# Substitutions in a minibinder against a VapC family toxin

The target was a type II toxin-antitoxin system VapC family toxin from Rhizobiaceae.

Target sequence: MFLLDTSVLSHAQYSRQHPAVGVWLDEQESVAIPFPALLEVQQGIAEVGTTQPDLAAELLTWLEGLLSMDHKYPEINPEVARVLATLYCCEPLRHLWYTNPVNTRKKKPGQDLFIAAVSIAHEIPIATLNNKDFALIDRYHRLPGAYNPAFSYWIVAPPATRQPYVESRLKVA

Starting binder sequence: MEEEVLEAALAVLEEALRKLRDKLGADDFRFFFYYYRDDDDYFFLFLVFYDDDDDDDYVIFLVIRIDDDGNIKAFIN

Backbone model:
């Protein structure tokens, strides 16, 4: 069973770039949908609603249909809070949740650390299209796994099946 | 793991970084990797950093799939 991040959850409505994600989702008996991914989807719908209210209503109808299905919604419990606090205090990961107010062109802070905290606390591997951020998180706090269903590979394999990280340097001429 | 497979993955990494060298303004890279097998395929996963600013913690993610026939497919973020 996989915990969906926002990128994979969004593909449940539209198969925009990666039809394989929709096929993969249909093959899953059930999935876990974390609060922070739902928050990002709802935030996107609310933003669309400010300029395109008919489209926002259509998106809400889709979301209600999704939420009526028998999926899992992992609890936001004290362990999730403890793990998330640990991740927030990790300086190399700060840019994933902290937005510099001077640079207004930066994207809104993502929910990747919150999604990772749910994954770690509940021991559920993540399905995501966001390779870089979850690989980086795993380096500082091991994930139960992170899988990219668009291309059928593990960004981070489950601990039982992966080799230790090897650190090295490469100077190119 | 066969030394030949690892050498092939590292050669792909080196060539990718060589092509990016001028754009990044860097020629010395620190990286972390691991690999796993799925079926008969090797998957090598590289998280690559370059020294441009002490506060930057990541630059490039590269996945290299090598099948049992030796065909190579690379995915770059």
């Amino acid at each position: 069973m996989f915990l969906l991040d926002t990128s994979v959850l969004s593909h449940a409505q539209y198969s925009r770039q990666h039809p394989a994600v929709g096929v993969w989702l249909d093959e899953q008996e059930s999935v876990a949908i974390p609060f922070p991914a739902l928050l990002e989807v709802q935030q996107g719908i609310a933003e669309v609603g400010t300029t395109q209210p008919d489209l926002a209503a259509e998106l809400l109808t889709w979301l209600e249909g999704l939420l009526s299905m028998d999926h899992k919604y992992p609890e936001i419990n004290p362990e999730v809070a403890r793990v998330l606090a640990t991740l927030y205090c990790c300086e190399p990961l700060r840019h994933l949740w902290y937005t510099n107010p001077v640079n207004t062109r930066k994207k809104k802070p993502g929910q990747d650390l919150f999604i990772a905290a749910v994954s770690i606390a509940h021991e559920i591997p993540i399905a995501t299209l966001n390779n870089k951020d979850f690989a980086l998180i795993d380096r500082y706090h091991r994930l139960p796994g992170a899988y990219n269903p668009a291309f059928s590979y593990w960004i981070v394999a489950p601990p039982a099946t992966r080799q230790p990280y090897v650190e090295s340097r490469l100077k190119v001429a | 793991m066969e030394e030949e497979v690892l050498e092939a993955a590292l050669a792909v990494l080196e060539e990718a970084l060589r092509k990016l060298r001028d754009k990044l303004g860097a020629d010395d890279f620190r990286f972390f990797f691991y690999y796993y097998r799925d079926d008969d395929d090797y998957f090598f996963l590289f998280l690559v950093f370059y020294d441009d600013d002490d506060d930057d913690d990541y630059v490039i993610f590269l996945v290299i799939r090598i099948d049992d026939d030796g065909n190579i497919k690379a995915f770059i973020n």

None of these binders was made or assayed, so every structure and binding effect below is a prediction.

## Round 1

F32->S + F33->Y changed the binder's first strand. The old phenylalanines had no assignable contacts, because the starting design could not be placed reliably on the target. Predicted affinity improved over the start, and both substitutions were kept.

S32 hydrogen-bonded to target E167, while Y33 lay against target V166 and paired with its backbone. A small polar residue probably suited the charged surroundings better than phenylalanine, though the two effects were not separated.

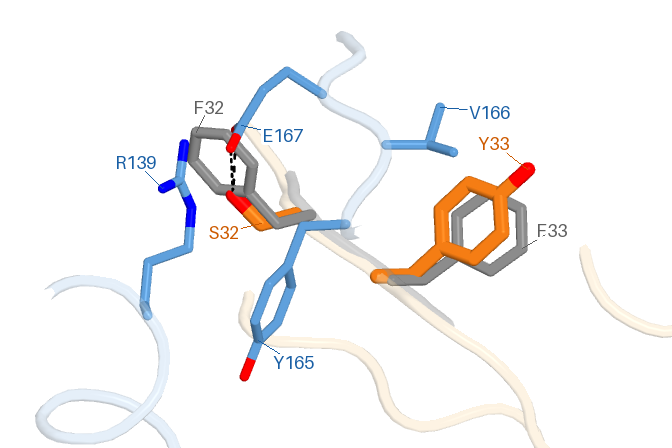
F32->S + F33->Y near target R139, Y165, V166 and E167, with old side chains gray, new ones orange and target residues blue. Each close-up shows one of several predicted models, with close polar atoms joined by dashes; the description keeps to bonds found in a majority of the models.

## Round 2

The substitutions were Y34->S + Y35->A + V63->M. Loop residue Y34 had hydrogen-bonded to the target backbone at I155, V156 and A157 and touched R162 and Y165. Its neighbor Y35 had leaned on target Q163 and bonded to its backbone, and V63, in strand 4, had touched target Y153. The modelling suggested a binder more potent than the best design so far, and all three were carried forward.

S34 bonded to the backbone of target Q163 and still touched Y165, which binder L45 now also met. A35 kept its backbone bond, and M63 reached both target Y153 and I155. A less bulky loop and a longer hydrophobic side chain may each have helped.

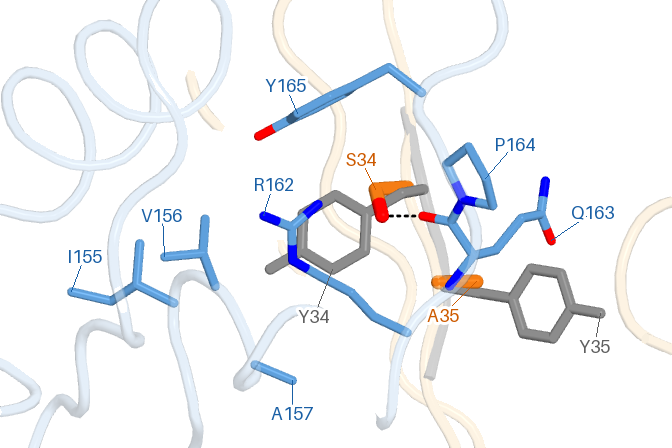
Y34->S + Y35->A beside target I155 to A157 and R162 to Y165.

## Round 3

D27->W altered a loop residue that had formed a backbone hydrogen bond with target V172. The variant was expected to bind about as well as the best design so far, and was not adopted.

W27 made the same bond and added nothing. A contact through the main chain can be indifferent to the side chain, as this one apparently was.

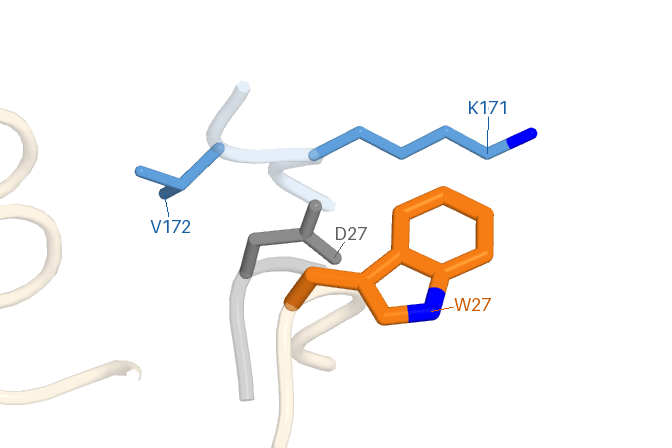
D27->W beside target K171 and V172.

## Round 4

In R18->S + D52->N, helix residue R18 had grazed target V172 and A173, while D52, in strand 3, had no lasting target contact. Predicted affinity fell far below that of the best design so far, and the pair was dropped.

S18 grazed only V172, and N52 stayed uninvolved. Elsewhere, binder D51 replaced D28 in the salt bridge to target R169, and binder S32 lost its bond to target E167. The interface had rearranged, but the local contacts did not explain why.

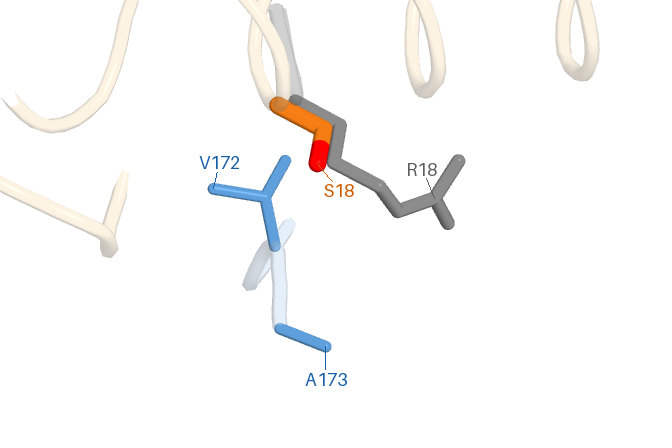
R18->S near target V172 and A173.

## Round 5

Next came L13->S + E14->A + Y36->L. In the helix, L13 and E14 had both rested against target L170. In strand 2, Y36 had bonded to the backbone of target W154 and touched W154, A157 and R162. The set was predicted to make the binder far less potent than the best design so far, and was rejected.

No reliable binding arrangement remained. Weakening two separate patches at once may have been the cause, but no single substitution could be blamed.

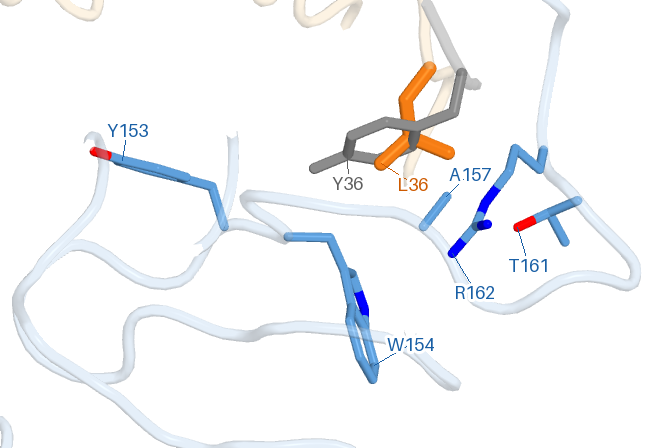
Y36->L near target Y153, W154, A157, T161 and R162.

## Round 6

F31->Q replaced a strand 1 ring that had lain across target S168, R169 and L170, with a backbone bond to S168. The variant was expected to bind less tightly than the best design so far, so F31 stayed.

Q31 kept the backbone bond and added another hydrogen bond to S168, but no longer covered R169 or L170. The extra polar contact probably could not repay the loss of broad nonpolar packing.

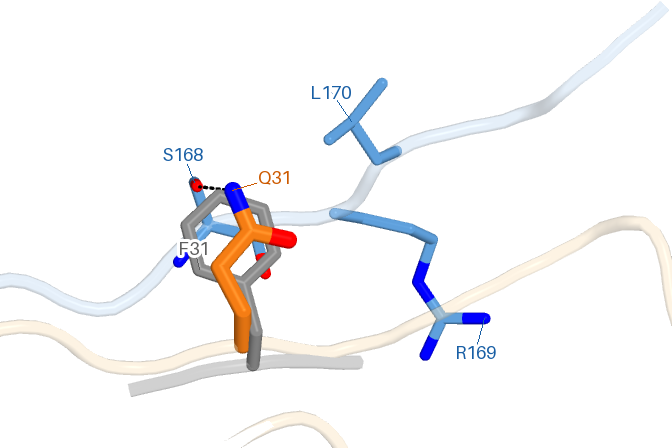
F31->Q against target S168, R169 and L170.

## Round 7

The substitutions were S32->R + D56->L + N77->S. S32 had hydrogen-bonded to target R139 and E167, and D56, in strand 4, to target Y140. The terminal N77 had touched target N131 and bonded to the backbone of K132. Computed affinity dropped far below that of the best design so far, and none was kept.

R32 formed a salt bridge with target E167 but brought its positive charge close to R139, as did binder R30. L56 touched target K132 instead of bonding to Y140, S77 made only faint contact, and the binder loop lost its bonds to target Q163. Repulsion and lost hydrogen bonds plausibly shared the blame.

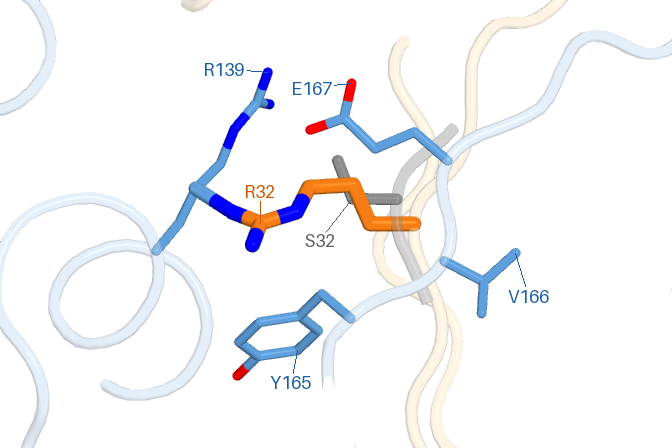
S32->R among target R139, Y165, V166 and E167.

## Round 8

M63->V reversed one substitution from round 2, removing a methionine that had spanned target Y153 and I155. This was predicted to leave the binder less potent than the best design so far, and M63 was retained.

V63 reached only Y153, and binder S32 lost both its hydrogen bonds. This isolated change supported methionine, probably because its length let it cover more of the hydrophobic patch.

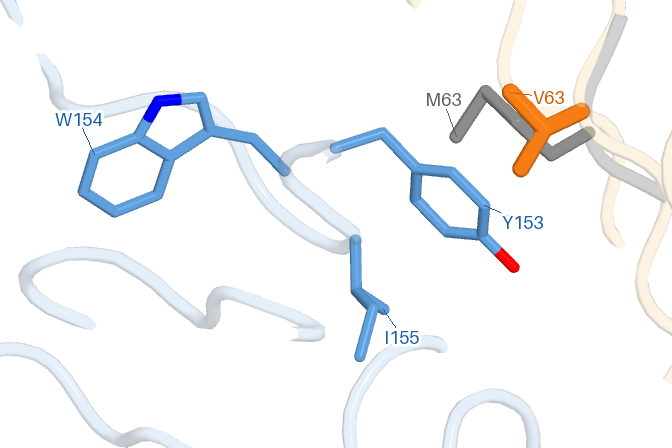
M63->V beside target Y153, W154 and I155.

## Round 9

Y33->F + M63->V combined two reversions. Y33 had touched target V166 and paired with its backbone, and M63 had met target Y153 and I155. The variant was expected to bind far less tightly than the best design so far, and was discarded.

F33 kept the same contacts, V63 again missed I155, and binder A35 and L45 let go of target Q163 and Y165, respectively. The decline exceeded that of M63->V alone, suggesting that the tyrosine hydroxyl mattered, although no contact showed how.

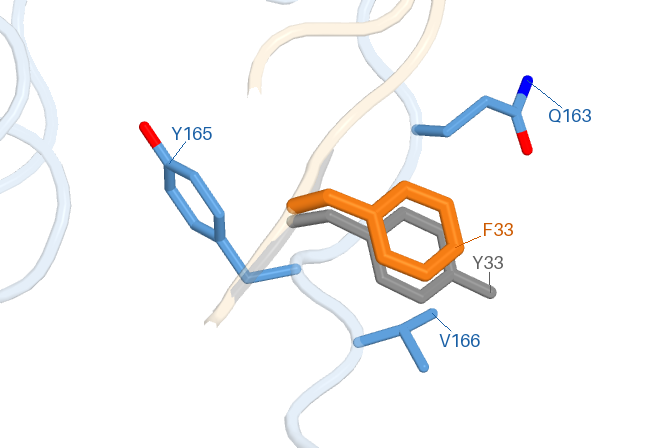
Y33->F near target Q163, Y165 and V166.

## Round 10

A35->P changed the loop residue whose backbone had bonded to target Q163. Predicted affinity stayed about level with the best design so far, which remained in place.

P35 only brushed Q163, and several contacts shifted elsewhere. Proline has no backbone NH to donate, but the lost bond seemed to be dispensable.

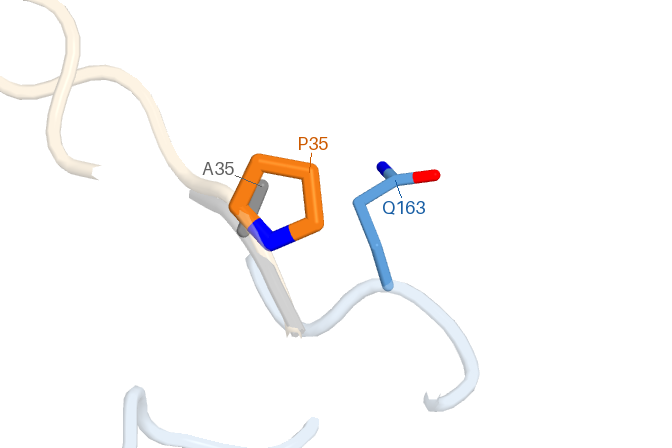
A35->P beside target Q163.

## Round 11

L45->P changed a strand 3 leucine that had rested against target A135 and Y165. It was predicted to make the binder far more potent than the best design so far, and was carried forward.

P45 merely grazed target I155. Binder L47 gained contact with target L136, S32 touched target E167 without a hydrogen bond, and A35 lost its bond to target Q163. These contacts did not explain so large a gain. Proline usually disrupts strands, but its compact, rigid ring may have let this sheet sit better against the target.

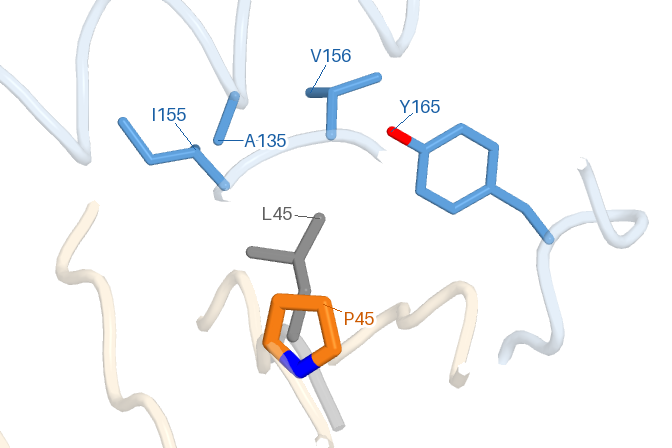
L45->P near target A135, I155, V156 and Y165.

## Round 12

A16->T + R37->Q altered a helix residue and a strand 2 residue, neither in steady contact with the target. The variant was expected to bind about as well as the best design so far, and was not adopted.

Neither new residue engaged the target, which probably explained the indifference.

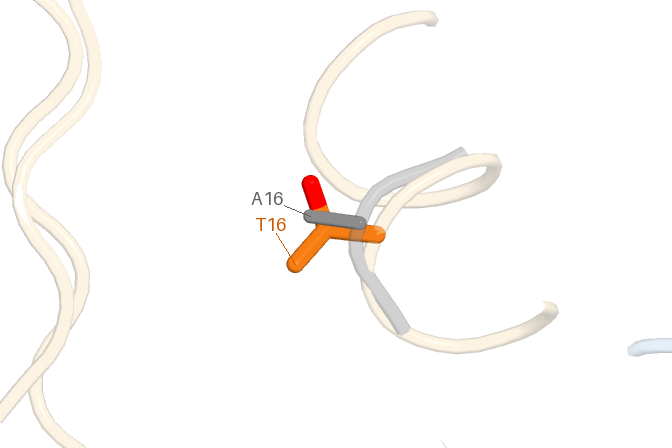
A16->T, with no target residue close enough to be drawn.

## Round 13

V59->M lengthened a strand 4 side chain that had touched target K132. Computed affinity was essentially unchanged from the best design so far, and V59 stayed.

M59 reached target L136 as well. Binder L47 and F49 already covered that leucine, so further contact may have added little.

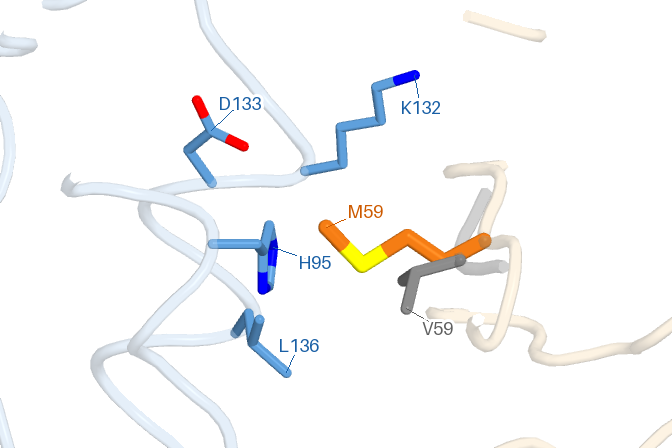
V59->M near target H95, K132, D133 and L136.

## Round 14

R21->A shortened a helix residue that had lain against target V172 and bonded to the backbone of A173. Predicted potency was about equal to that of the best design so far, and the substitution was not kept.

A21 scarcely reached V172, but binder R18 now lay against it. Either this compensated, or the contacts at the target's very end counted for little.

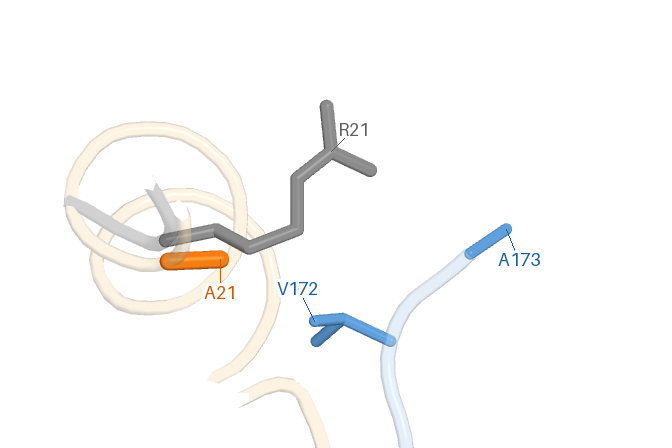
R21->A beside target V172 and A173.

## Round 15

The substitutions were L17->A + F31->H + L47->F. Helix residue L17 had brushed target L170 and V172, F31 had covered target S168 to L170, and L47, in strand 3, had touched target A135 and L136. The variant was expected to bind far less tightly than the best design so far, and was rejected.

A17 touched L170, but H31 kept only its S168 contacts, echoing the glutamine of round 6. F47 traded target L136 for Y165, and binder F49 also lost L136. Poorer coverage of these leucines was a likely cause, though the substitutions were not separated.

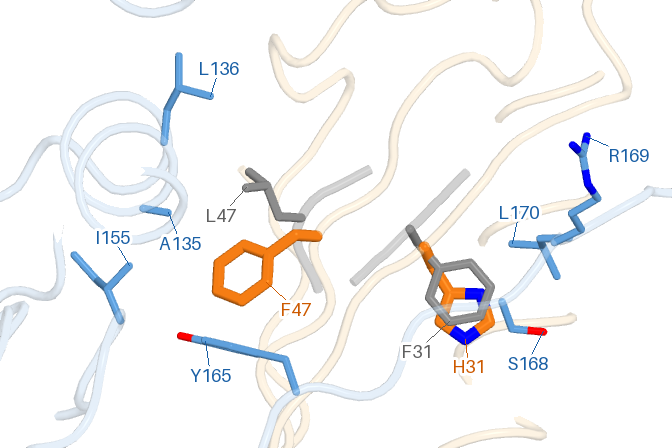
F31->H + L47->F with target A135, L136, I155, Y165 and S168 to L170.

## What the predictions favor

The best design overall came from round 11 and carried F32->S + F33->Y + Y34->S + Y35->A + L45->P + V63->M. It had a confidently modelled interface and was predicted to bind far better than the start.

Final binder sequence: MEEEVLEAALAVLEEALRKLRDKLGADDFRFSYSAYRDDDDYFFPFLVFYDDDDDDDYVIFLMIRIDDDGNIKAFIN

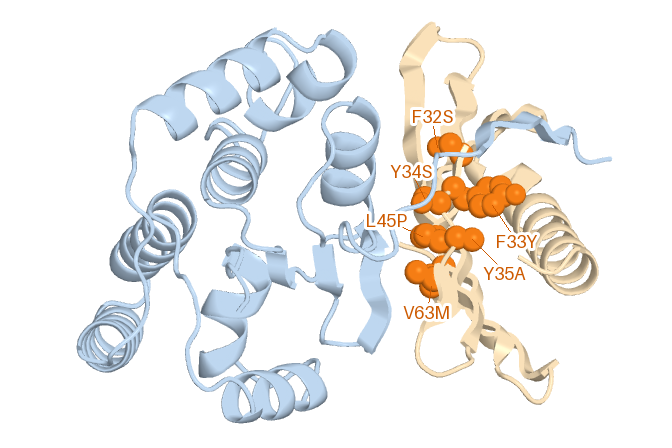
The whole final complex, with the target pale blue, the binder pale orange and side chains that differ from the start as orange spheres.

The predictions favored a binder strand paired with the target's C-terminal strand, through backbone bonds from binder F29, F31 and Y33 to target L170, S168 and V166. Along it, they favored phenylalanine at 31, tyrosine at 33 and, less certainly, small residues at 32, 34 and 35. Binder D28 supplied a negative charge for target R169, L13 and E14 flanked target L170, and Y36 met target W154.

Hydrophobic side chains carried the other patch: binder L47 and F49 against target L136, and F43, F61, M63 and F75 around target Y153. The models preferred methionine to valine at 63 and strongly preferred proline to leucine at 45.

They argued against polar replacements at binder position 31 and, from combined substitutions only, against a positive charge near target R139 or trimming binder L13, E14 and Y36 together. The substitutions tried at binder positions 16, 21, 27, 37 and 59 made little predicted difference.